Mutating a minibinder against a DUF6870 domain-containing protein

The target is a DUF6870 domain-containing protein from Eubacteriales.

Target sequence: MKMTNENHIRIDGETLAAELGYDNLLEMRMELSRMSNMRPGELKPEDLTELTEIEVDETLTEEQQVLSLLRQTRNPYYYRYEGMIVTISDNGRKQLEHFLSECLFGE

Starting binder: MSPAERRRERRNRRVAAKFRRIARRVFGPEIVRVKARGNLIILPVNEDDPSEFLRRFFQLKKELREA

A model of the two together, with the target as the first chain:
Amino acid sequence: MKMTNENHIRIDGETLAAELGYDNLLEMRMELSRMSNMRPGELKPEDLTELTEIEVDETLTEEQQVLSLLRQTRNPYYYRYEGMIVTISDNGRKQLEHFLSECLFGE
Amino acid sequence: MSPAERRRERRNRRVAAKFRRIARRVFGPEIVRVKARGNLIILPVNEDDPSEFLRRFFQLKKELREA
Repeated sequence: MKMTNENHIRIDGETLAAELGYDNLLEMRMELSRMSNMRPGELKPEDLTELTEIEVDETLTEEQQVLSLLRQTRNPYYYRYEGMIVTISDNGRKQLEHFLSECLFGE
Repeated sequence: MSPAERRRERRNRRVAAKFRRIARRVFGPEIVRVKARGNLIILPVNEDDPSEFLRRFFQLKKELREA
């Protein structure tokens, strides 16, 4: 029986989880879900990544760009922009969670 | 209301207006309104294609940096 990991696991999520300080992929997944569900009142602008300081490498694949985003941000669902808190609508956060699930968790 | 609070509100409105203008250019007619209450901006995204959403979101970041 042959399995092609490139089709289902294109990014080493366990290595990324360890790089970001999580014990494993499951812990990373649970924390990302928690951050996605935070309310704006629970956030301090000084704890968020400045949106314009995020670097985008257009030569990367979409999966690699998302990984780069995760490495550059503490919370990929909320950002700071000139002193204000920026978030994505519920639909936008759902799309990002879907993409992360496919890239990192094989879903 | 204090003068400092009025200055903060005016600054926040200017920041939100700039954000909205650029977001409308990147996302097109999907962007109906950017909410500028207090210190919160909500990007109203209704794109159902994850890849297209990511492309536009990263383009938004790039254009905000250049603005």

All structures, gains, losses and neutral results here are computed, not measured.

The first design puts phenylalanine in place of the binder's Asn12 and glutamine in place of Asp49, and predicted affinity is far lower. Phe12, in the first helix, touches target Met84 as asparagine does, while loop residue 49 loses a marginal contact with target Gln95. Hydrogen bonds to target Asn91 and Glu62 disappear elsewhere, suggesting a wider disturbance.

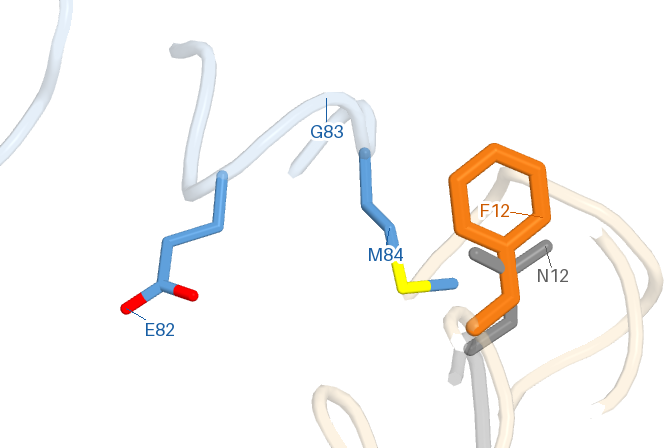
Phenylalanine in place of Asn12 near target Glu82, Gly83 and Met84, with the old side chain gray, the new one orange and target residues blue. Only one of the repeated predictions is pictured each time, with dashes for its possible hydrogen bonds; a bond that most other predictions lack is treated as absent in the text.

Arginine in place of Glu47 gives a predicted loss. In the parent, this binder loop residue hydrogen-bonds through its backbone to target Asn91. Arginine only grazes Asn91 and Gln95, and binder Val45 also loses its bond to Asn91, so the mutation may shift the loop.

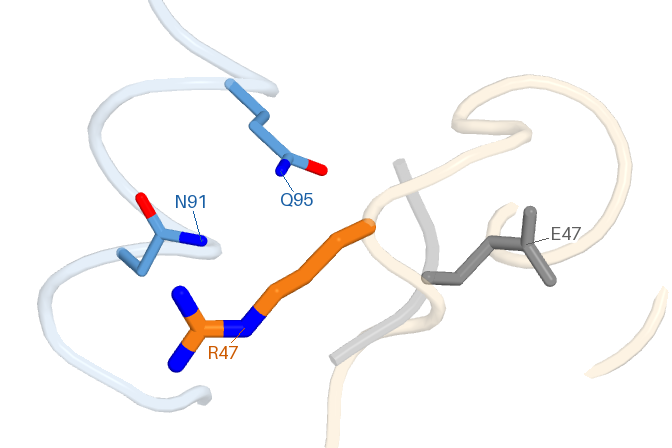
Arginine in place of Glu47, with target Asn91 and Gln95.

Isoleucine in place of Arg11, with arginine in place of Lys61, is predicted to boost binding. Ile11 gives up a hydrogen bond to the backbone of target Glu82. In the second helix, Arg61 still lies against target Leu51 and trades packing on Ile54 for a hydrogen bond to its backbone. Arginine's guanidinium group suits backbone carbonyls, though the pairing leaves the credit uncertain. This design becomes the parent.

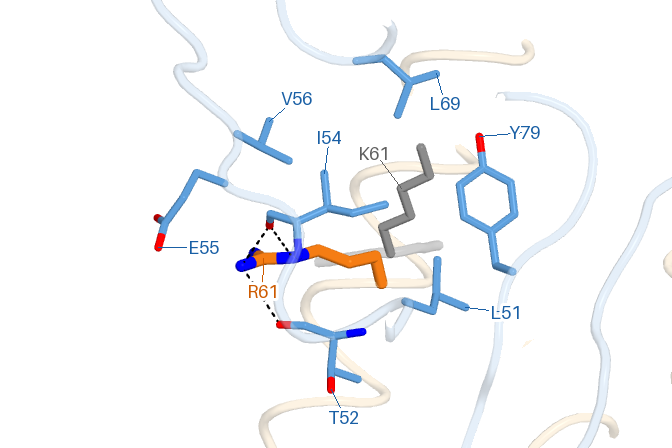
Arginine in place of Lys61 among target residues including Leu51, Ile54 and Val56.

With arginine back in place of Ile11 and tyrosine in place of Leu54, predicted affinity is higher. Arg11 only brushes target Glu82. Leu54, in the second helix, touches just target Phe99, whereas tyrosine also reaches Val66, Leu69, Leu96 and Leu100. The ring plausibly fills this hydrophobic patch better, although its effect is not isolated. Both mutations carry forward.

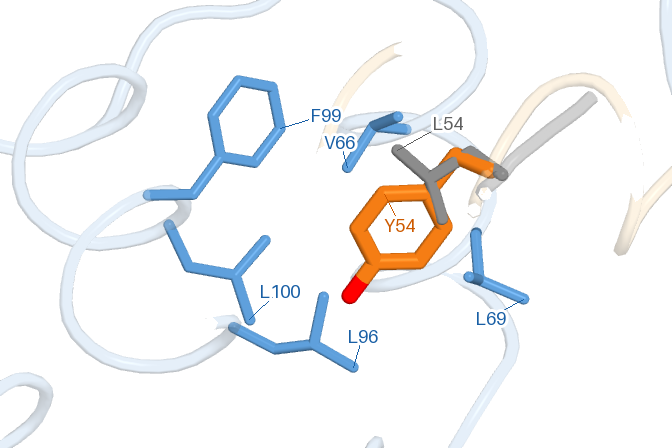
Tyrosine in place of Leu54, with target Val66, Leu69, Leu96, Phe99 and Leu100.

Lysine in place of Pro50 and valine in place of Phe53 together bring a predicted loss. In the second helix, residue 50 moves from target Phe99 to Gln95. Phe53 rests on target Ile88 and Leu96, but valine scarcely reaches Ile88 and leaves Leu96. Either mutation could cost nonpolar burial.

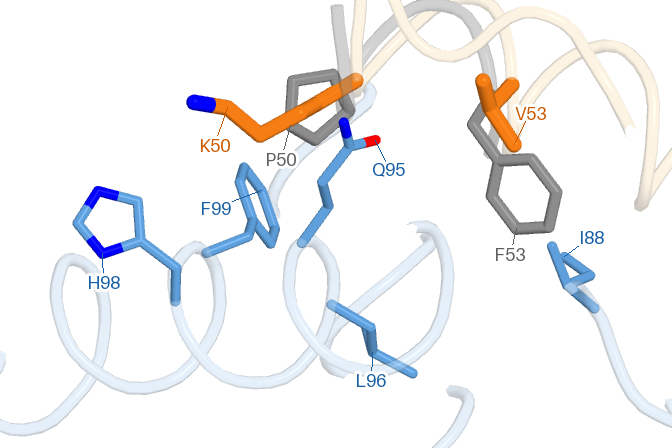
Lysine in place of Pro50 and valine in place of Phe53, near target Ile88, Gln95, Leu96 and Phe99.

Tyrosine in place of Leu64 is predicted to diminish binding. Both side chains, late in the second helix, contact target Tyr81, and tyrosine adds a hydrogen bond to it. However, binder Ala16, Ile42 and Arg65 lose contacts, so accommodating the ring may cost more than the bond repays.

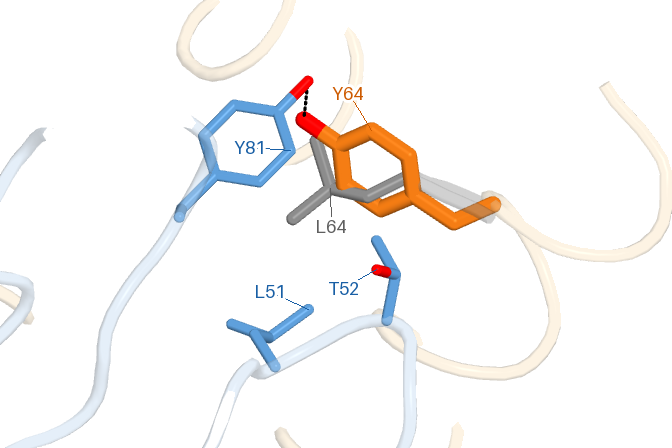
Tyrosine in place of Leu64, with target Leu51, Thr52 and Tyr81.

Glutamine in place of Pro44 yields a predicted gain. This residue lies in the binder strand that pairs with the target's Ile85 to Ser89. Proline hardly meets Ser89, while glutamine settles against it, and binder Phe53 shifts from target Leu96 to Gly92 and Gln95. Removing proline's backbone constraint may help the strand fit. This design is the new parent.

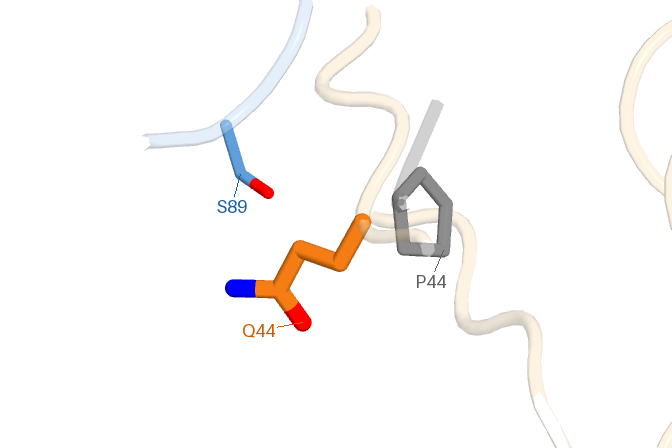
Glutamine in place of Pro44, beside target Ser89.

Predicted affinity is much lower with phenylalanine in place of Ile41 and leucine in place of Arg65. On the pairing strand, Phe41 keeps the packing against target Met84 and Val86 and the backbone bonds to Ile85 and Thr87. Leu65 still touches target Thr52. The contacts do not explain this result.

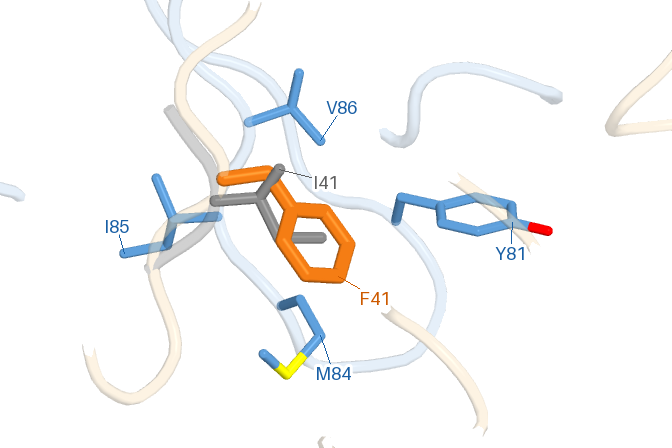
Phenylalanine in place of Ile41, with target Tyr81, Met84, Ile85 and Val86.

Tryptophan in place of Ile41, on its own, causes a large predicted loss. It holds on to target Met84 and Ile85 but loses Val86 and the backbone bond to Thr87. Isoleucine is compact and favors strands, and a bulky ring probably fits this site poorly.

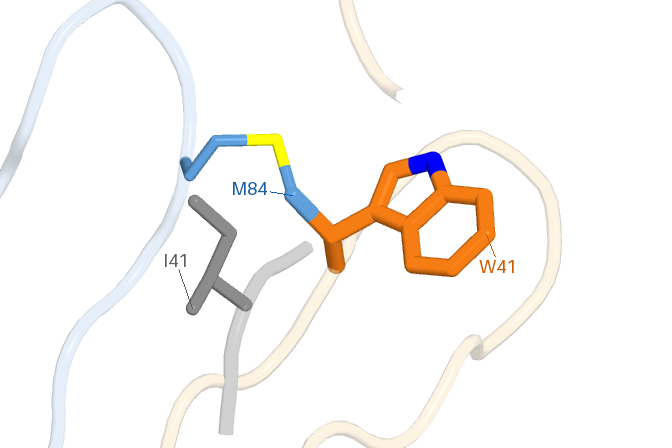
Tryptophan in place of Ile41 near target Met84, with the old binder overlaid on the new pose.

Tyrosine in place of Val15, combined with histidine in place of Ile41, is predicted to diminish binding sharply. In the first helix, Tyr15 retains target Tyr81 and Glu82 but not Met84. His41 drops the same contacts as tryptophan. This again fits a preference for isoleucine over rings, though Tyr15 may share the cost.

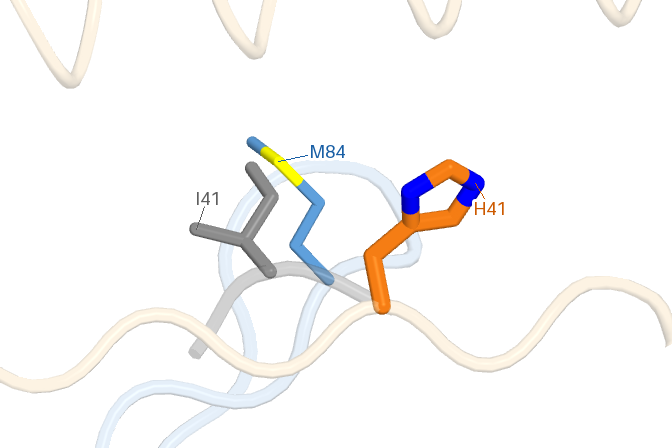
Histidine in place of Ile41 near target Met84, with the old binder overlaid on the new pose.

For isoleucine in place of Phe19 and serine in place of Arg65, predicted affinity is lower. Ser65 maintains contact with target Thr52. Phe19, in the first helix, spans target Tyr81 and Val86, while the shorter isoleucine reaches only Tyr81, which may account for part of the loss.

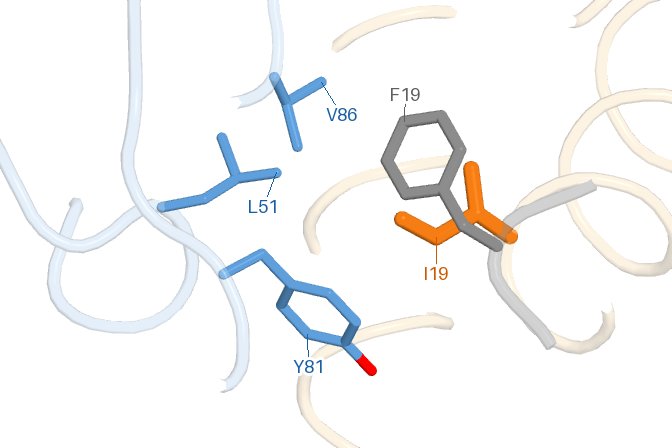
Isoleucine in place of Phe19, with target Leu51, Tyr81 and Val86.

Aspartate in place of Arg11, alongside isoleucine in place of Leu64, produces a predicted loss. Ile64 adds target Leu51 and Thr52 to its Tyr81 contact. Asp11 lacks the hydrogen bond that this parent's arginine makes to the target Glu82 backbone. A negative charge may be unwelcome there, but the two effects cannot be separated.

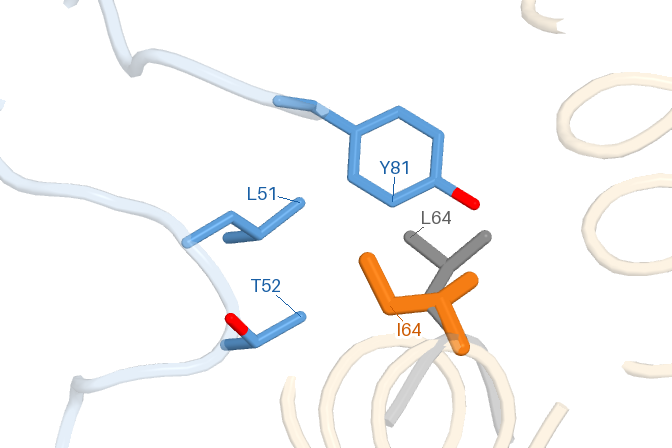
Isoleucine in place of Leu64, with target Leu51, Thr52 and Tyr81.

Arginine in place of Ala16 and glutamate in place of Gln44 leave predicted affinity about level. Arg16 touches target Met84 as alanine does, and Glu44 has only a faint contact with Ser89. Glutamine's closer packing may therefore be dispensable, unless the mutations offset each other. The parent stays.

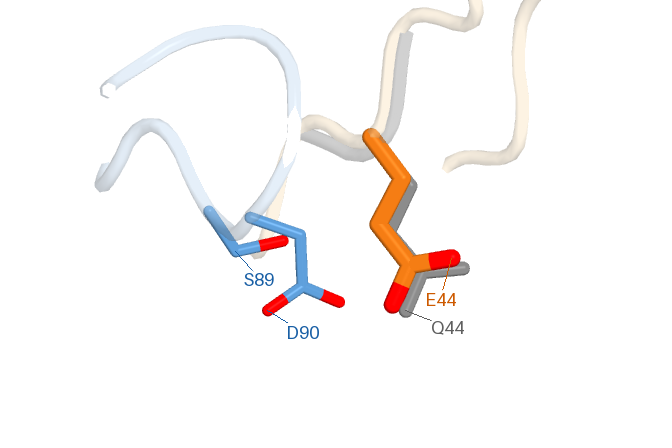
Glutamate in place of Gln44, near target Ser89 and Asp90.

A large predicted loss follows from leucine in place of Ala16 with lysine in place of Leu64. Leu16 makes little contact with target Met84, and Lys64 leaves Tyr81 without finding another partner. Binder Asp49 also comes near the like-charged target Glu62. Lysine may be a poor substitute for leucine's nonpolar packing.

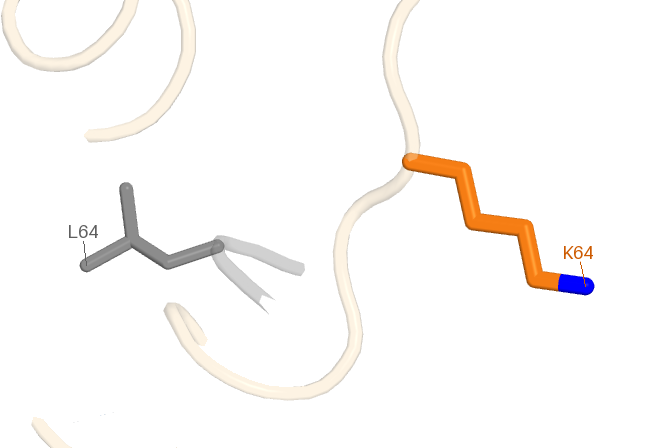
Lysine in place of Leu64, with the old binder overlaid on the new pose and no target residue close enough to draw.

Isoleucine in place of Val15, paired with asparagine in place of Phe53, is predicted to diminish binding. Ile15 preserves valine's contacts with target Tyr81, Glu82 and Met84. Asn53 hydrogen-bonds to target Gln95 but abandons Ile88 and Gly92, making the missing ring the likelier cause.

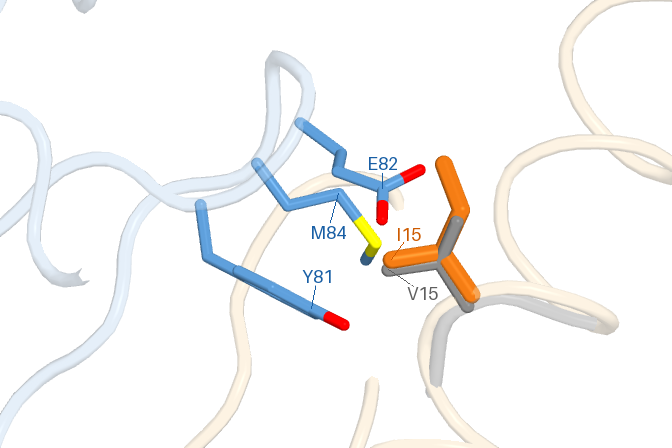
Isoleucine in place of Val15, with target Tyr81, Glu82 and Met84.

With valine in place of Phe53 and arginine in place of Leu64, predicted affinity is far lower. Val53 leaves target Gly92 and Gln95 and only skims Ile88, while Arg64 exchanges Tyr81 for Thr52. Both give up hydrophobic packing, and either could be responsible.

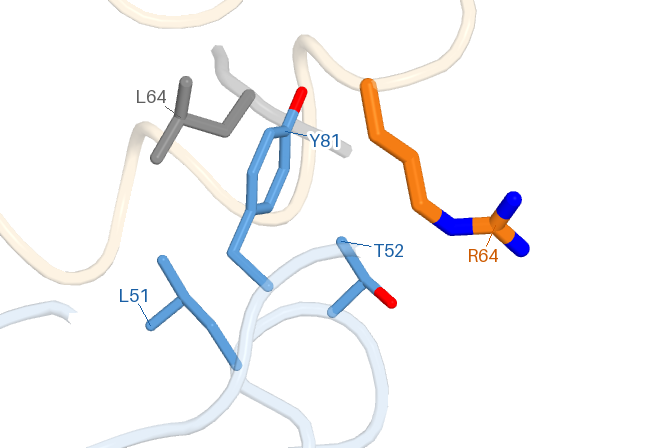
Arginine in place of Leu64, with target Leu51, Thr52 and Tyr81.

Alanine in place of Glu52 leaves predicted affinity essentially unchanged. Neither side chain at this second-helix position has a lasting contact with the target, which probably explains the tolerance. The parent is kept.

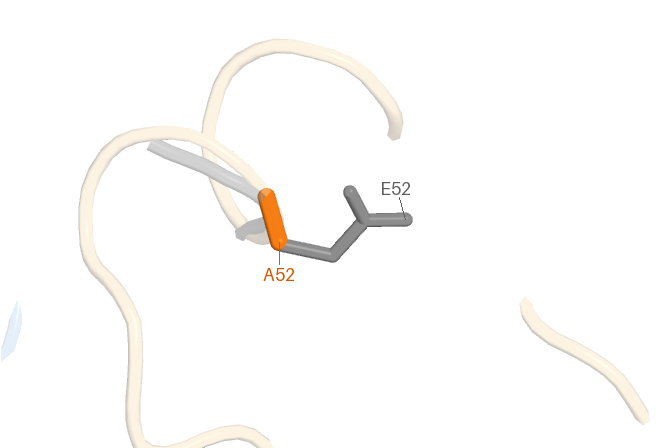
Alanine in place of Glu52, with no target residue close enough to draw.

The best design is the one that introduces Gln44. It also carries Tyr54 and Arg61, with Arg11 restored. Its interface is confidently modelled, and its predicted affinity is far higher than that of the starting binder.

Final binder: MSPAERRRERRNRRVAAKFRRIARRVFGPEIVRVKARGNLIILQVNEDDPSEFYRRFFQLRKELREA

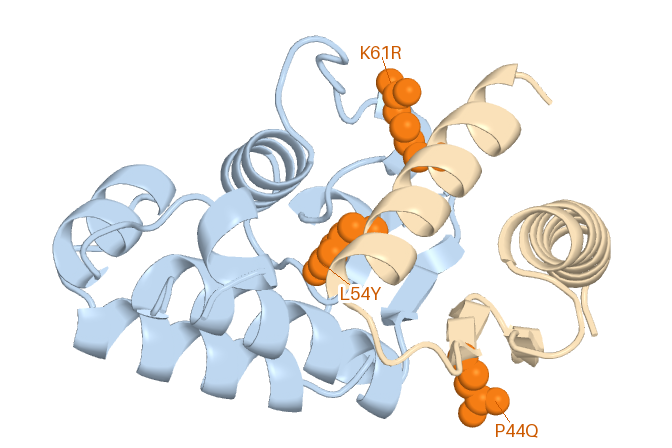
The final complex, with the target pale blue, the binder pale orange and side chains that differ from the start as orange spheres.

The predictions favor a binder strand that pairs with target Ile85 to Ser89, with isoleucine at binder position 41 against Met84 and Val86, and glutamine over proline at 44. In the first helix, binder Val15 and Phe19 cover the region around target Tyr81, while Arg11 and Lys18 meet Glu82.

In the second helix, they favor aromatic side chains: binder Phe53 on target Ile88, and Tyr54 on Val66, Leu69 and Leu96, supported by the unmutated Phe57 and Phe58. Binder Arg61 suits the backbone of target Ile54, and Leu64 suits Tyr81.

They disfavor rings at binder position 41, small side chains at 53, tyrosine or positive charge at 64, and arginine at 47. Of these, only Trp41, Tyr64 and Arg47 are tested alone, so the rest is less certain.